# A nanobody on the helical face of an anti-sigma factor antagonist

The target, an anti-sigma factor antagonist from Actinoplanes, presents a largely helical surface on which nonpolar side chains lie beside charges and exposed backbone. A binder must cover the nonpolar groups while giving any polar group it buries a substitute for water. All structures and binding outcomes here come from structure prediction, not experiment.

Target sequence: MLPAPLWSAQVAAHDHTHTVTITGELDLHGADALRLLLIAELDTGDLSTVIADLADVTFLDSAALGALIRAYQHADDTGRQFLVRNPSRPVQRILEITGVNDILNPPADIKE

Starting nanobody: EVQLVESGGGLVQAGGSLRLSCVASGITIGKRFMAWYRQPPGNERDWVATIGGDRPQYADSVKGRFTVSRDNAKNTLYLQMNSLEPEDTATYYCWDLNDDIWGQGTLVTVSS

Here is the predicted structure of the unmutated complex.
């Protein structure tokens, strides 16, 4: 019996956007599952956008970052959009010092 | 197996230029997120530049002096370093963010 994972996810759909709210610690042990979950959401129906809401993510390592990047790449390759939103201060710092923040978490669209 | 090999480091005078190369094997670099980091002697690795798709991002300390690029025909990531300063002395590493793979590094020494 494997122990329960240190993270969880809940999906909410609004129009053509699915928001995946992620809670807990994202590391090497959860990276593959996270990637597959996000890709499965991106491949769902006629949606245009998946948002990973990181507000309750307390830890993010390089393997989990790779999962987010691979989801972004999948969305780009299939004509969809993948974004992250609401990173905590420590997670925001990781996105900045890896140079991916402006790509994964672009400034909010002020035209809307 | 994915392997990244950096080259092009060496000794250069302050104000000079170098171009580093990172040749990938086992993957196609394509639109992957790739980065350069550097580790000054006795210090931790610092982010230098990232390119995701065709979007480059730079650390403040190198903006305007360094340019990250790739040549997909050669499956190679480049870092063009101009106006080098002694504080640029470090071992420079290539990083594939998609798969969390690092190269072995190439040493750059900038003398005053």
């Amino acid at each position: 019996m494997l122990p329960a994972p240190l993270w969880s996810a809940q999906v909410a759909a609004h129009d053509h956007t699915h928001t995946v709210t992620i809670t807990g610690e994202l590391d090497l042990h959860g990276a593959d599952a996270l990637r597959l979950l996000l890709i499965a959401e991106l491949d769902t129906g006629d949606l245009s956008t998946v948002i990973a809401d990181l507000a309750d993510v307390t830890f993010l390592d390089s393997a989990a970052l790779g999962a987010l990047i691979r989801a972004y790449q999948h969305a780009d390759d299939t004509g969809r959009q993948f974004l992250v939103r609401n990173p905590s201060r420590p997670v925001q710092r990781i996105l900045e010092i890896t140079g991916v923040n402006d790509i994964l978490n672009p400034p909010a669209d002020i035209k809307e | 197996e994915v392997q990244l090999v950096e080259s092009g480091g060496g000794l250069v005078q302050a104000g000079g230029s170098l171009r580093l190369s990172c040749v990938a094997s086992g993957i196609t670099i394509g639109k992957r997120f790739m980065a350069w980091y550097r580790q000054p002697p006795g210090n931790e690795r610092d982010w230098v530049a990232t390119i995701g798709g065709d979007r480059p991002q730079y650390a403040d300390s190198v903006k305007g002096r360094f340019t990250v690029s790739r040549d997909n025909a050669k499956n190679t990531l480049y870092l063009q370093m101009n106006s080098l300063e002694p504080e640029d002395t470090a071992t420079y590493y290539c990083w594939d963010l998609n798969d969390d793979i690092w190269g072995q590094g190439t040493l750059v020494t900038v003398s005053s």

Numbering is sequential along each chain, without an antibody scheme. Mutations are always in the binder, and each variant is compared with its parent, the best design so far.

## Contacts across the three loops

R55F+D100S alters CDR2 Arg55, which rests on the target's Ile103, and CDR3 Asp100, which hydrogen-bonds to the target's Ser62. Following these mutations, the binder is predicted to bind more tightly, and this variant becomes the parent. Phe55 still covers Ile103, Ser100 keeps the hydrogen bond, and the binder's Arg32 now approaches the like-charged target Arg70. A ring plausibly suits isoleucine better than a charged chain does, but neither mutation is tested alone.

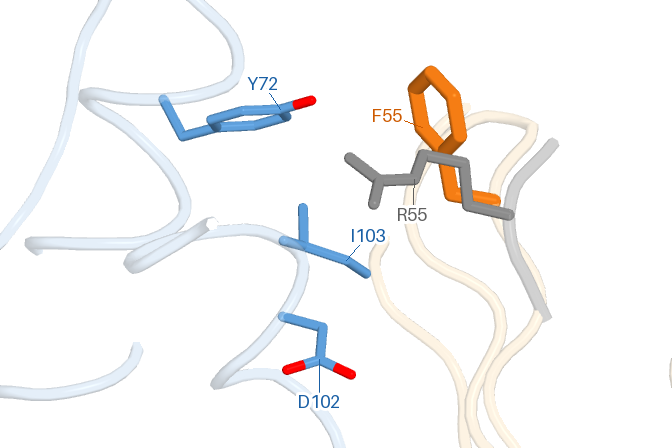
R55F beside target Tyr72, Asp102 and Ile103, with the old side chain gray, the new one orange and target residues blue. Each close-up shows one of several predicted models, with close polar atoms joined by dashes; the text goes by what most predictions agree on, which may be fewer bonds.

F33I+S100Y replaces CDR1 Phe33, which lies against the target's Ile69, Tyr72, Val100 and Ile103, and Ser100, the partner of Ser62. If both are made, the binder is expected to bind far worse. No reliable pose emerges. Isoleucine may underfill the patch, or tyrosine may crowd Ser62.

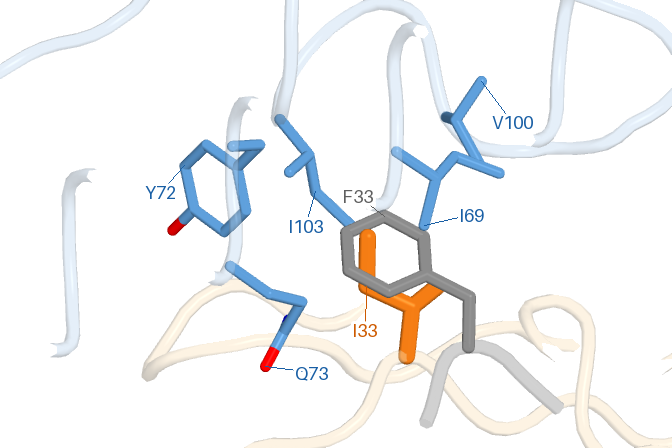
F33I among target Ile69, Tyr72, Val100 and Ile103.

K31R+T50S+N98R changes three polar contacts. Lys31 makes a backbone hydrogen bond to the target's Gln73 and a salt bridge to its Asp76. Thr50 hydrogen-bonds to the backbone of target Thr98 and touches Gly99, while Asn98 hydrogen-bonds to Gln73. With this combination, predicted affinity drops steeply and the binding geometry becomes uncertain. Arg98 would add positive charge near the target's Arg70, one possible cause among several.

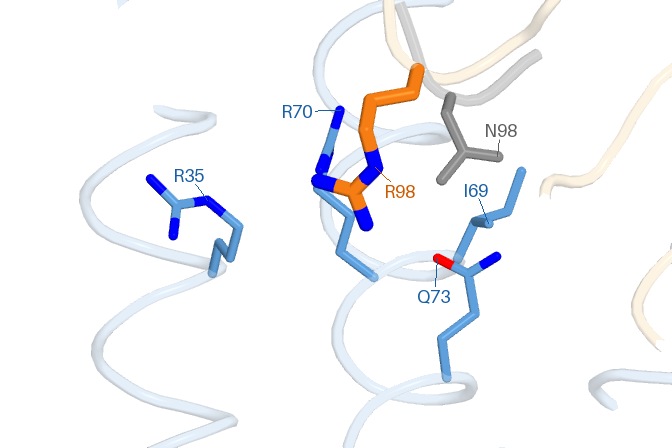
N98R, overlaid on the parent's pose, near target Ile69, Arg70 and Gln73.

D54E+N98K lengthens Asp54, which has no steady target contact, and again replaces Asn98, the partner of Gln73. With these introduced, modelled affinity falls sharply, leaving no trustworthy pose. Repulsion between Lys98 and the target's Arg70 is plausible, though Glu54 cannot be excluded.

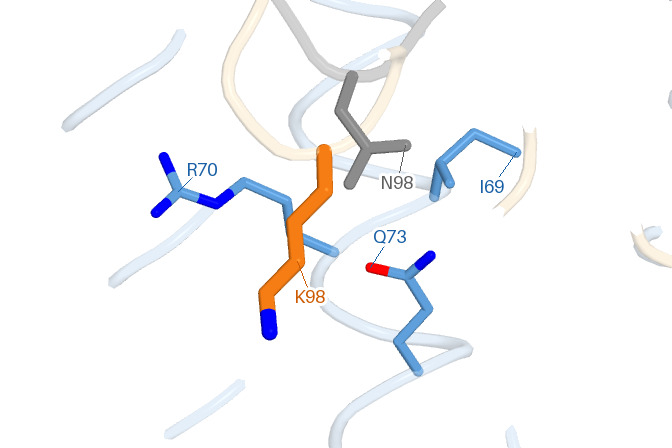
N98K near target Ile69, Arg70 and Gln73.

## The nonpolar patch and its rim

F33M alone puts a flexible chain in place of the ring touching the target's Ile69, Tyr72, Val100 and Ile103. The computed result is much poorer binding. Methionine reaches the same residues, although the binder's Gln57 loses contact with Ile103. Touching the patch is apparently insufficient: a rigid, flat ring probably fills it better and costs less freedom on binding.

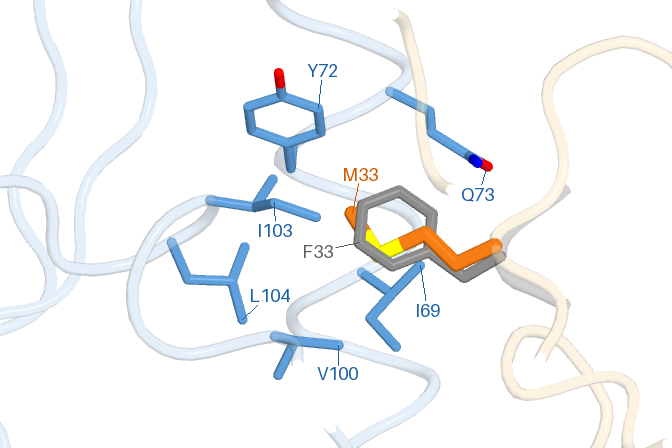
F33M among target Ile69, Tyr72, Val100 and Ile103.

F33V+N98K shrinks that same side chain and replaces the amide bonded to the target's Gln73. After these mutations, predicted affinity is far lower, and the complex has no dependable arrangement. Lost nonpolar coverage and added positive charge could both contribute.

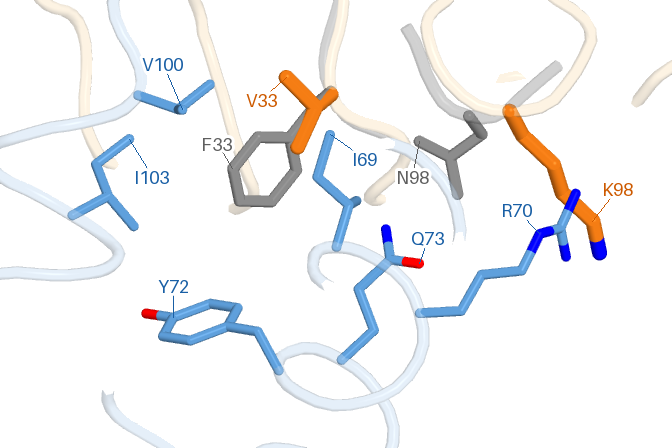
F33V+N98K, overlaid on the parent's pose, with target Ile69, Arg70, Tyr72 and Gln73.

K31N+L97N substitutes amides for Lys31, which engages the target's Gln73 and Asp76, and Leu97, which leans on its Ile69. Following this pair, the binder is expected to bind much less tightly. The pose is unresolved, but asparagine cannot form a salt bridge and is probably a poor cover for isoleucine.

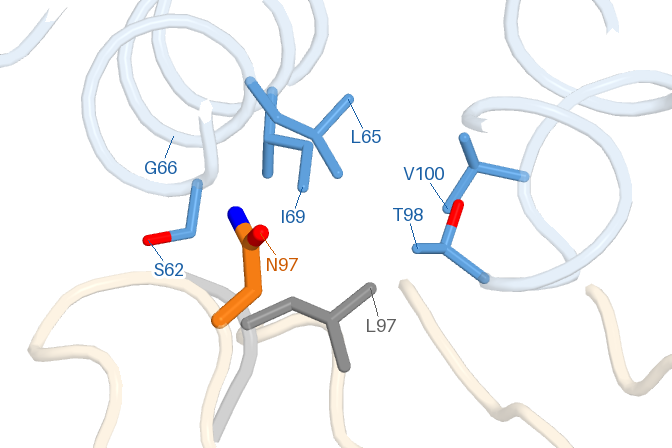
L97N, overlaid on the parent's pose, near target Gly66, Ile69 and Thr98.

D99Y removes the CDR3 carboxylate that pairs with the target's Arg70. If it is made, the binder is predicted to bind far worse, without a credible pose. This single mutation suggests that the salt bridge matters, although tyrosine's bulk may also interfere.

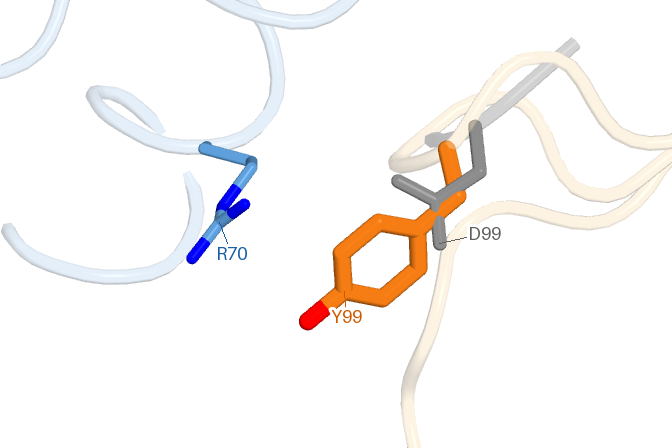
D99Y beside target Arg70.

F33V+Q57F takes the ring off the target's nonpolar patch and adds one at Gln57, which touches the target's Ile103. In this case, computed affinity decreases greatly, and no convincing complex forms. The new ring evidently fails to compensate, and may be unfavorable itself.

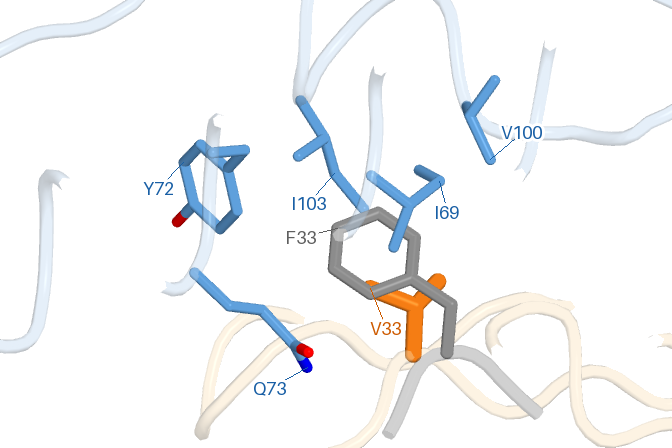
F33V among target Ile69, Tyr72, Val100 and Ile103.

## The target backbone and polar flank

T50I replaces the threonine that hydrogen-bonds to the backbone of target Thr98 and lies against Gly99. With it introduced, predicted affinity falls steeply, and the binder's placement is uncertain. Isoleucine keeps the branching but exchanges the hydroxyl for a larger nonpolar group, probably leaving the backbone unpartnered in a tight space.

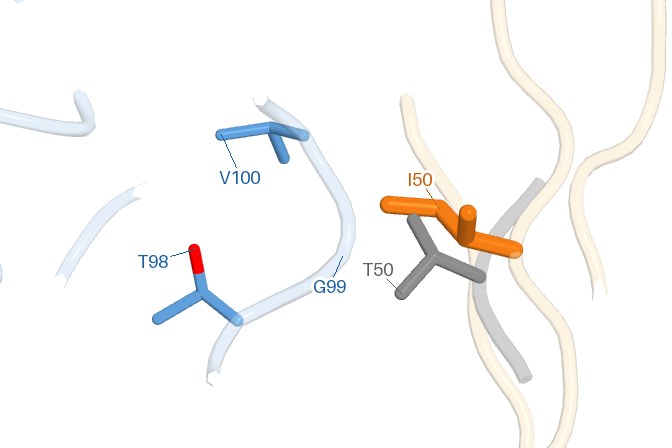
T50I beside target Thr98, Gly99 and Val100.

R32E+N98Q+S100Q reverses the charge near the target's Arg70 and lengthens the side chains bonded to its Gln73 and Ser62. The modelled outcome is much poorer binding. Yet Glu32 forms a salt bridge with Arg70, both hydrogen bonds survive, and Gln98 adds packing against Ile69 and Arg70. The binder's Gln57 also reaches target Gly99. These attractive-looking contacts do not explain the loss.

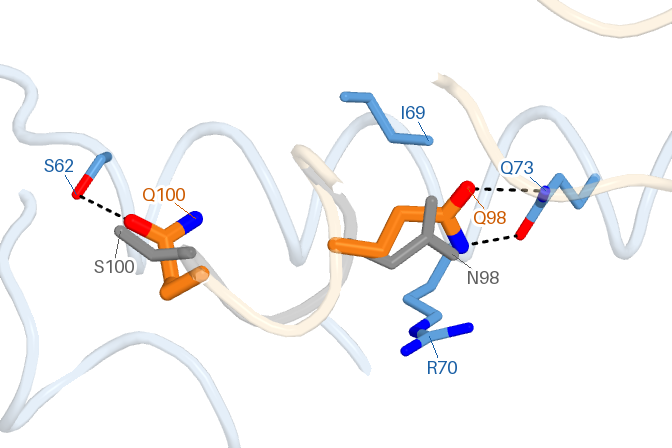
N98Q+S100Q with target Ser62, Ile69, Arg70 and Gln73.

R32T+T50L removes the positive charge near the target's Arg70 and the hydroxyl facing its Thr98 backbone. After both mutations, expected affinity is far lower, with no reliable pose. Leu50 may share the difficulties of Ile50, although Thr32 could contribute.

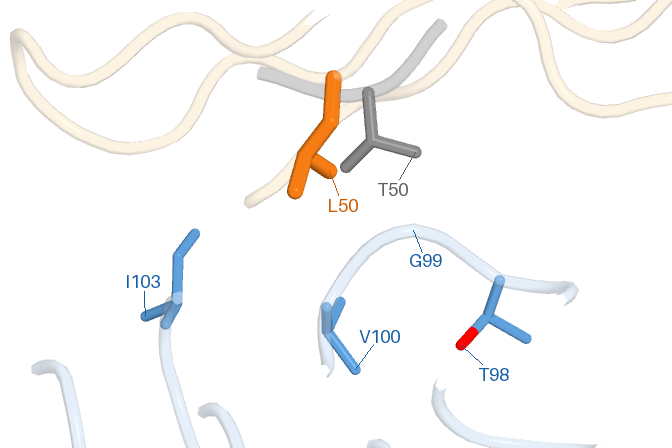
T50L beside target Thr98, Gly99 and Ile103.

## Around the target's Gly99 and Ile103

G30S+Q57S+W95H changes Gly30, which has no steady target contact, Gln57, which rests on the target's Ile103, and Trp95, which rests on its Thr98. Following these mutations, the binder is predicted to bind more tightly, and all three pass into the new parent. Ser30 and His95 make no lasting contact, and Ser57 only grazes target Gly99. Elsewhere, Phe33 reaches target Leu104, Leu97 shifts from Ile69 to Thr98, and the Asn98 backbone hydrogen-bonds to Arg70, while Lys31 loses Asp76. Smaller side chains may let the binder settle differently, but no single mutation can take the credit.

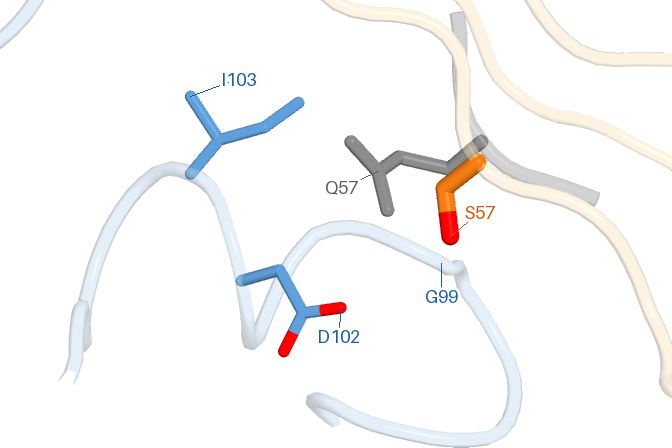
Q57S near target Gly99, Asp102 and Ile103.

R32K+F33I retains the positive charge near the target's Arg70 and replaces the ring whose contacts now extend to Leu104. If both are made, the binder is expected to bind far worse. The geometry is again uncertain, consistent with isoleucine filling the patch poorly, though Lys32 is not tested separately.

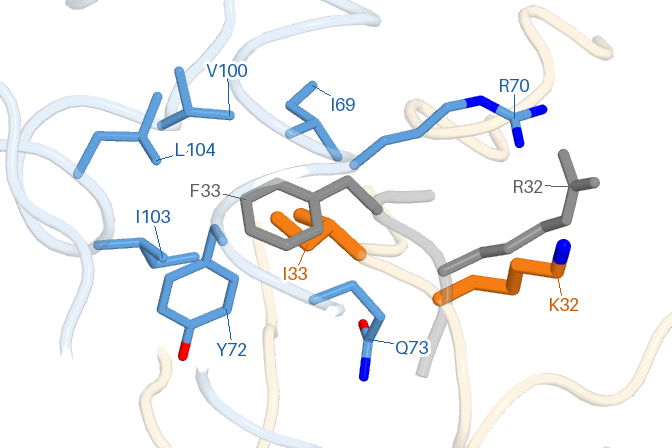
R32K+F33I with target Ile69, Arg70, Tyr72, Ile103 and Leu104.

S57T adds a methyl group to the serine that grazes the target's Gly99. With this change, predicted affinity increases, and the variant becomes the parent. Thr57 hydrogen-bonds to the Gly99 backbone and packs against Ile103. Threonine probably suits this boundary because it offers a hydroxyl and a nonpolar group while staying compact.

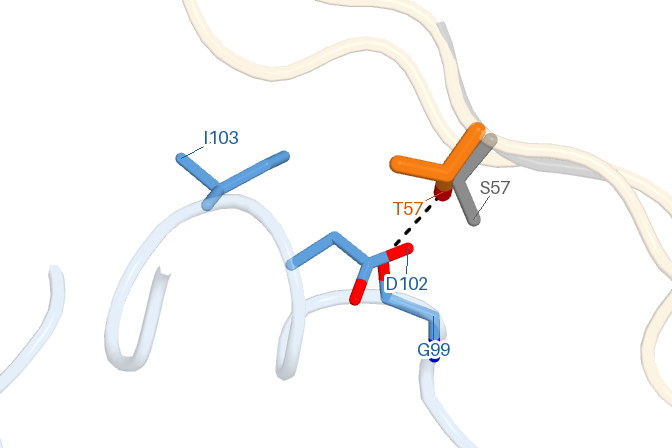
S57T beside target Gly99, Asp102 and Ile103.

## CDR1 against the helices

K31L+F33Y+S100M changes Lys31, now engaging the target's Gln73 and Asp77, Phe33 on the nonpolar patch, and Ser100, which only brushes target Ser62. With these introduced, computed affinity falls sharply, and no dependable pose remains. Leucine forfeits the salt bridge, but any of the three could be responsible.

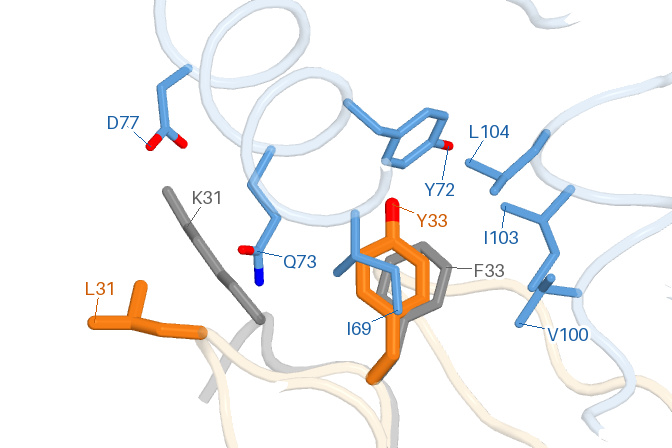
K31L+F33Y, overlaid on the parent's pose, with target Ile69, Tyr72, Gln73 and Asp77.

F33Y alone adds a hydroxyl to the ring covering the target's Ile69, Tyr72, Val100, Ile103 and Leu104. The prediction is poorer binding, though less drastically so than for the preceding variant. Tyr33 gains Gln73 but loses Tyr72 and Leu104. The binder's Leu97 regains Ile69, but Lys31 loses Asp77, and Phe55 and Thr57 leave Ile103. The hydroxyl probably fits the nonpolar patch badly, displacing the ring and its neighbors.

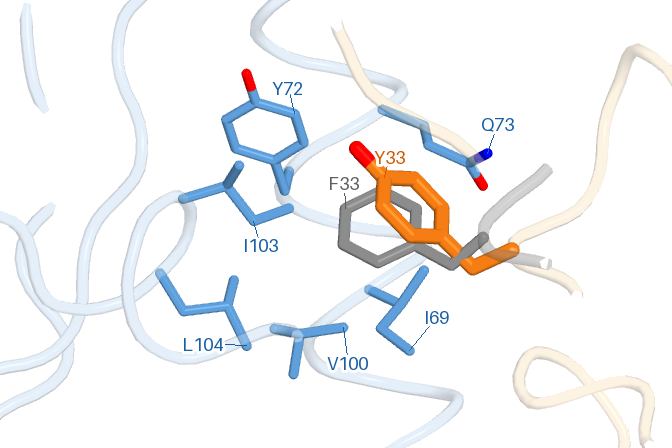
F33Y among target Ile69, Tyr72, Gln73, Ile103 and Leu104.

## What the surface asks of a binder

The best design carries G30S+R55F+Q57T+W95H+D100S. It is predicted to bind far better than the starting nanobody, with a confidently modelled interface.

Final sequence: EVQLVESGGGLVQAGGSLRLSCVASGITISKRFMAWYRQPPGNERDWVATIGGDFPTYADSVKGRFTVSRDNAKNTLYLQMNSLEPEDTATYYCHDLNDSIWGQGTLVTVSS

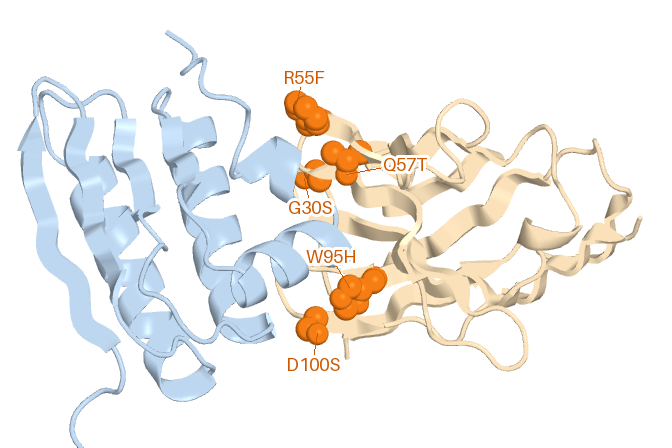
The final complex, with the target pale blue, the binder pale orange and side chains that differ from the start as orange spheres.

The predictions favor phenylalanine at binder position 33, spanning the target's Ile69, Tyr72, Val100, Ile103 and Leu104, with Phe55 also covering Ile103. They favor threonines at 50 and 57, whose hydroxyls can meet the backbone of target Thr98 and Gly99, and aspartate at 99 opposite the target's Arg70.

The binder's Lys31 and Asn98 engage the polar rim at Gln73, Asp77 and Arg70, and Leu97 covers target Thr98, though none of the three is tested alone. Framework Tyr37 and Trp47, never mutated, meet the target around Ile97.

The predictions disfavor aliphatic side chains or tyrosine at binder position 33, larger nonpolar groups at 50, loss of the acid at 99 and, less certainly, positive charge at 98. An extra salt bridge is no guarantee of improvement, and the best design still keeps its Arg32 near the target's Arg70.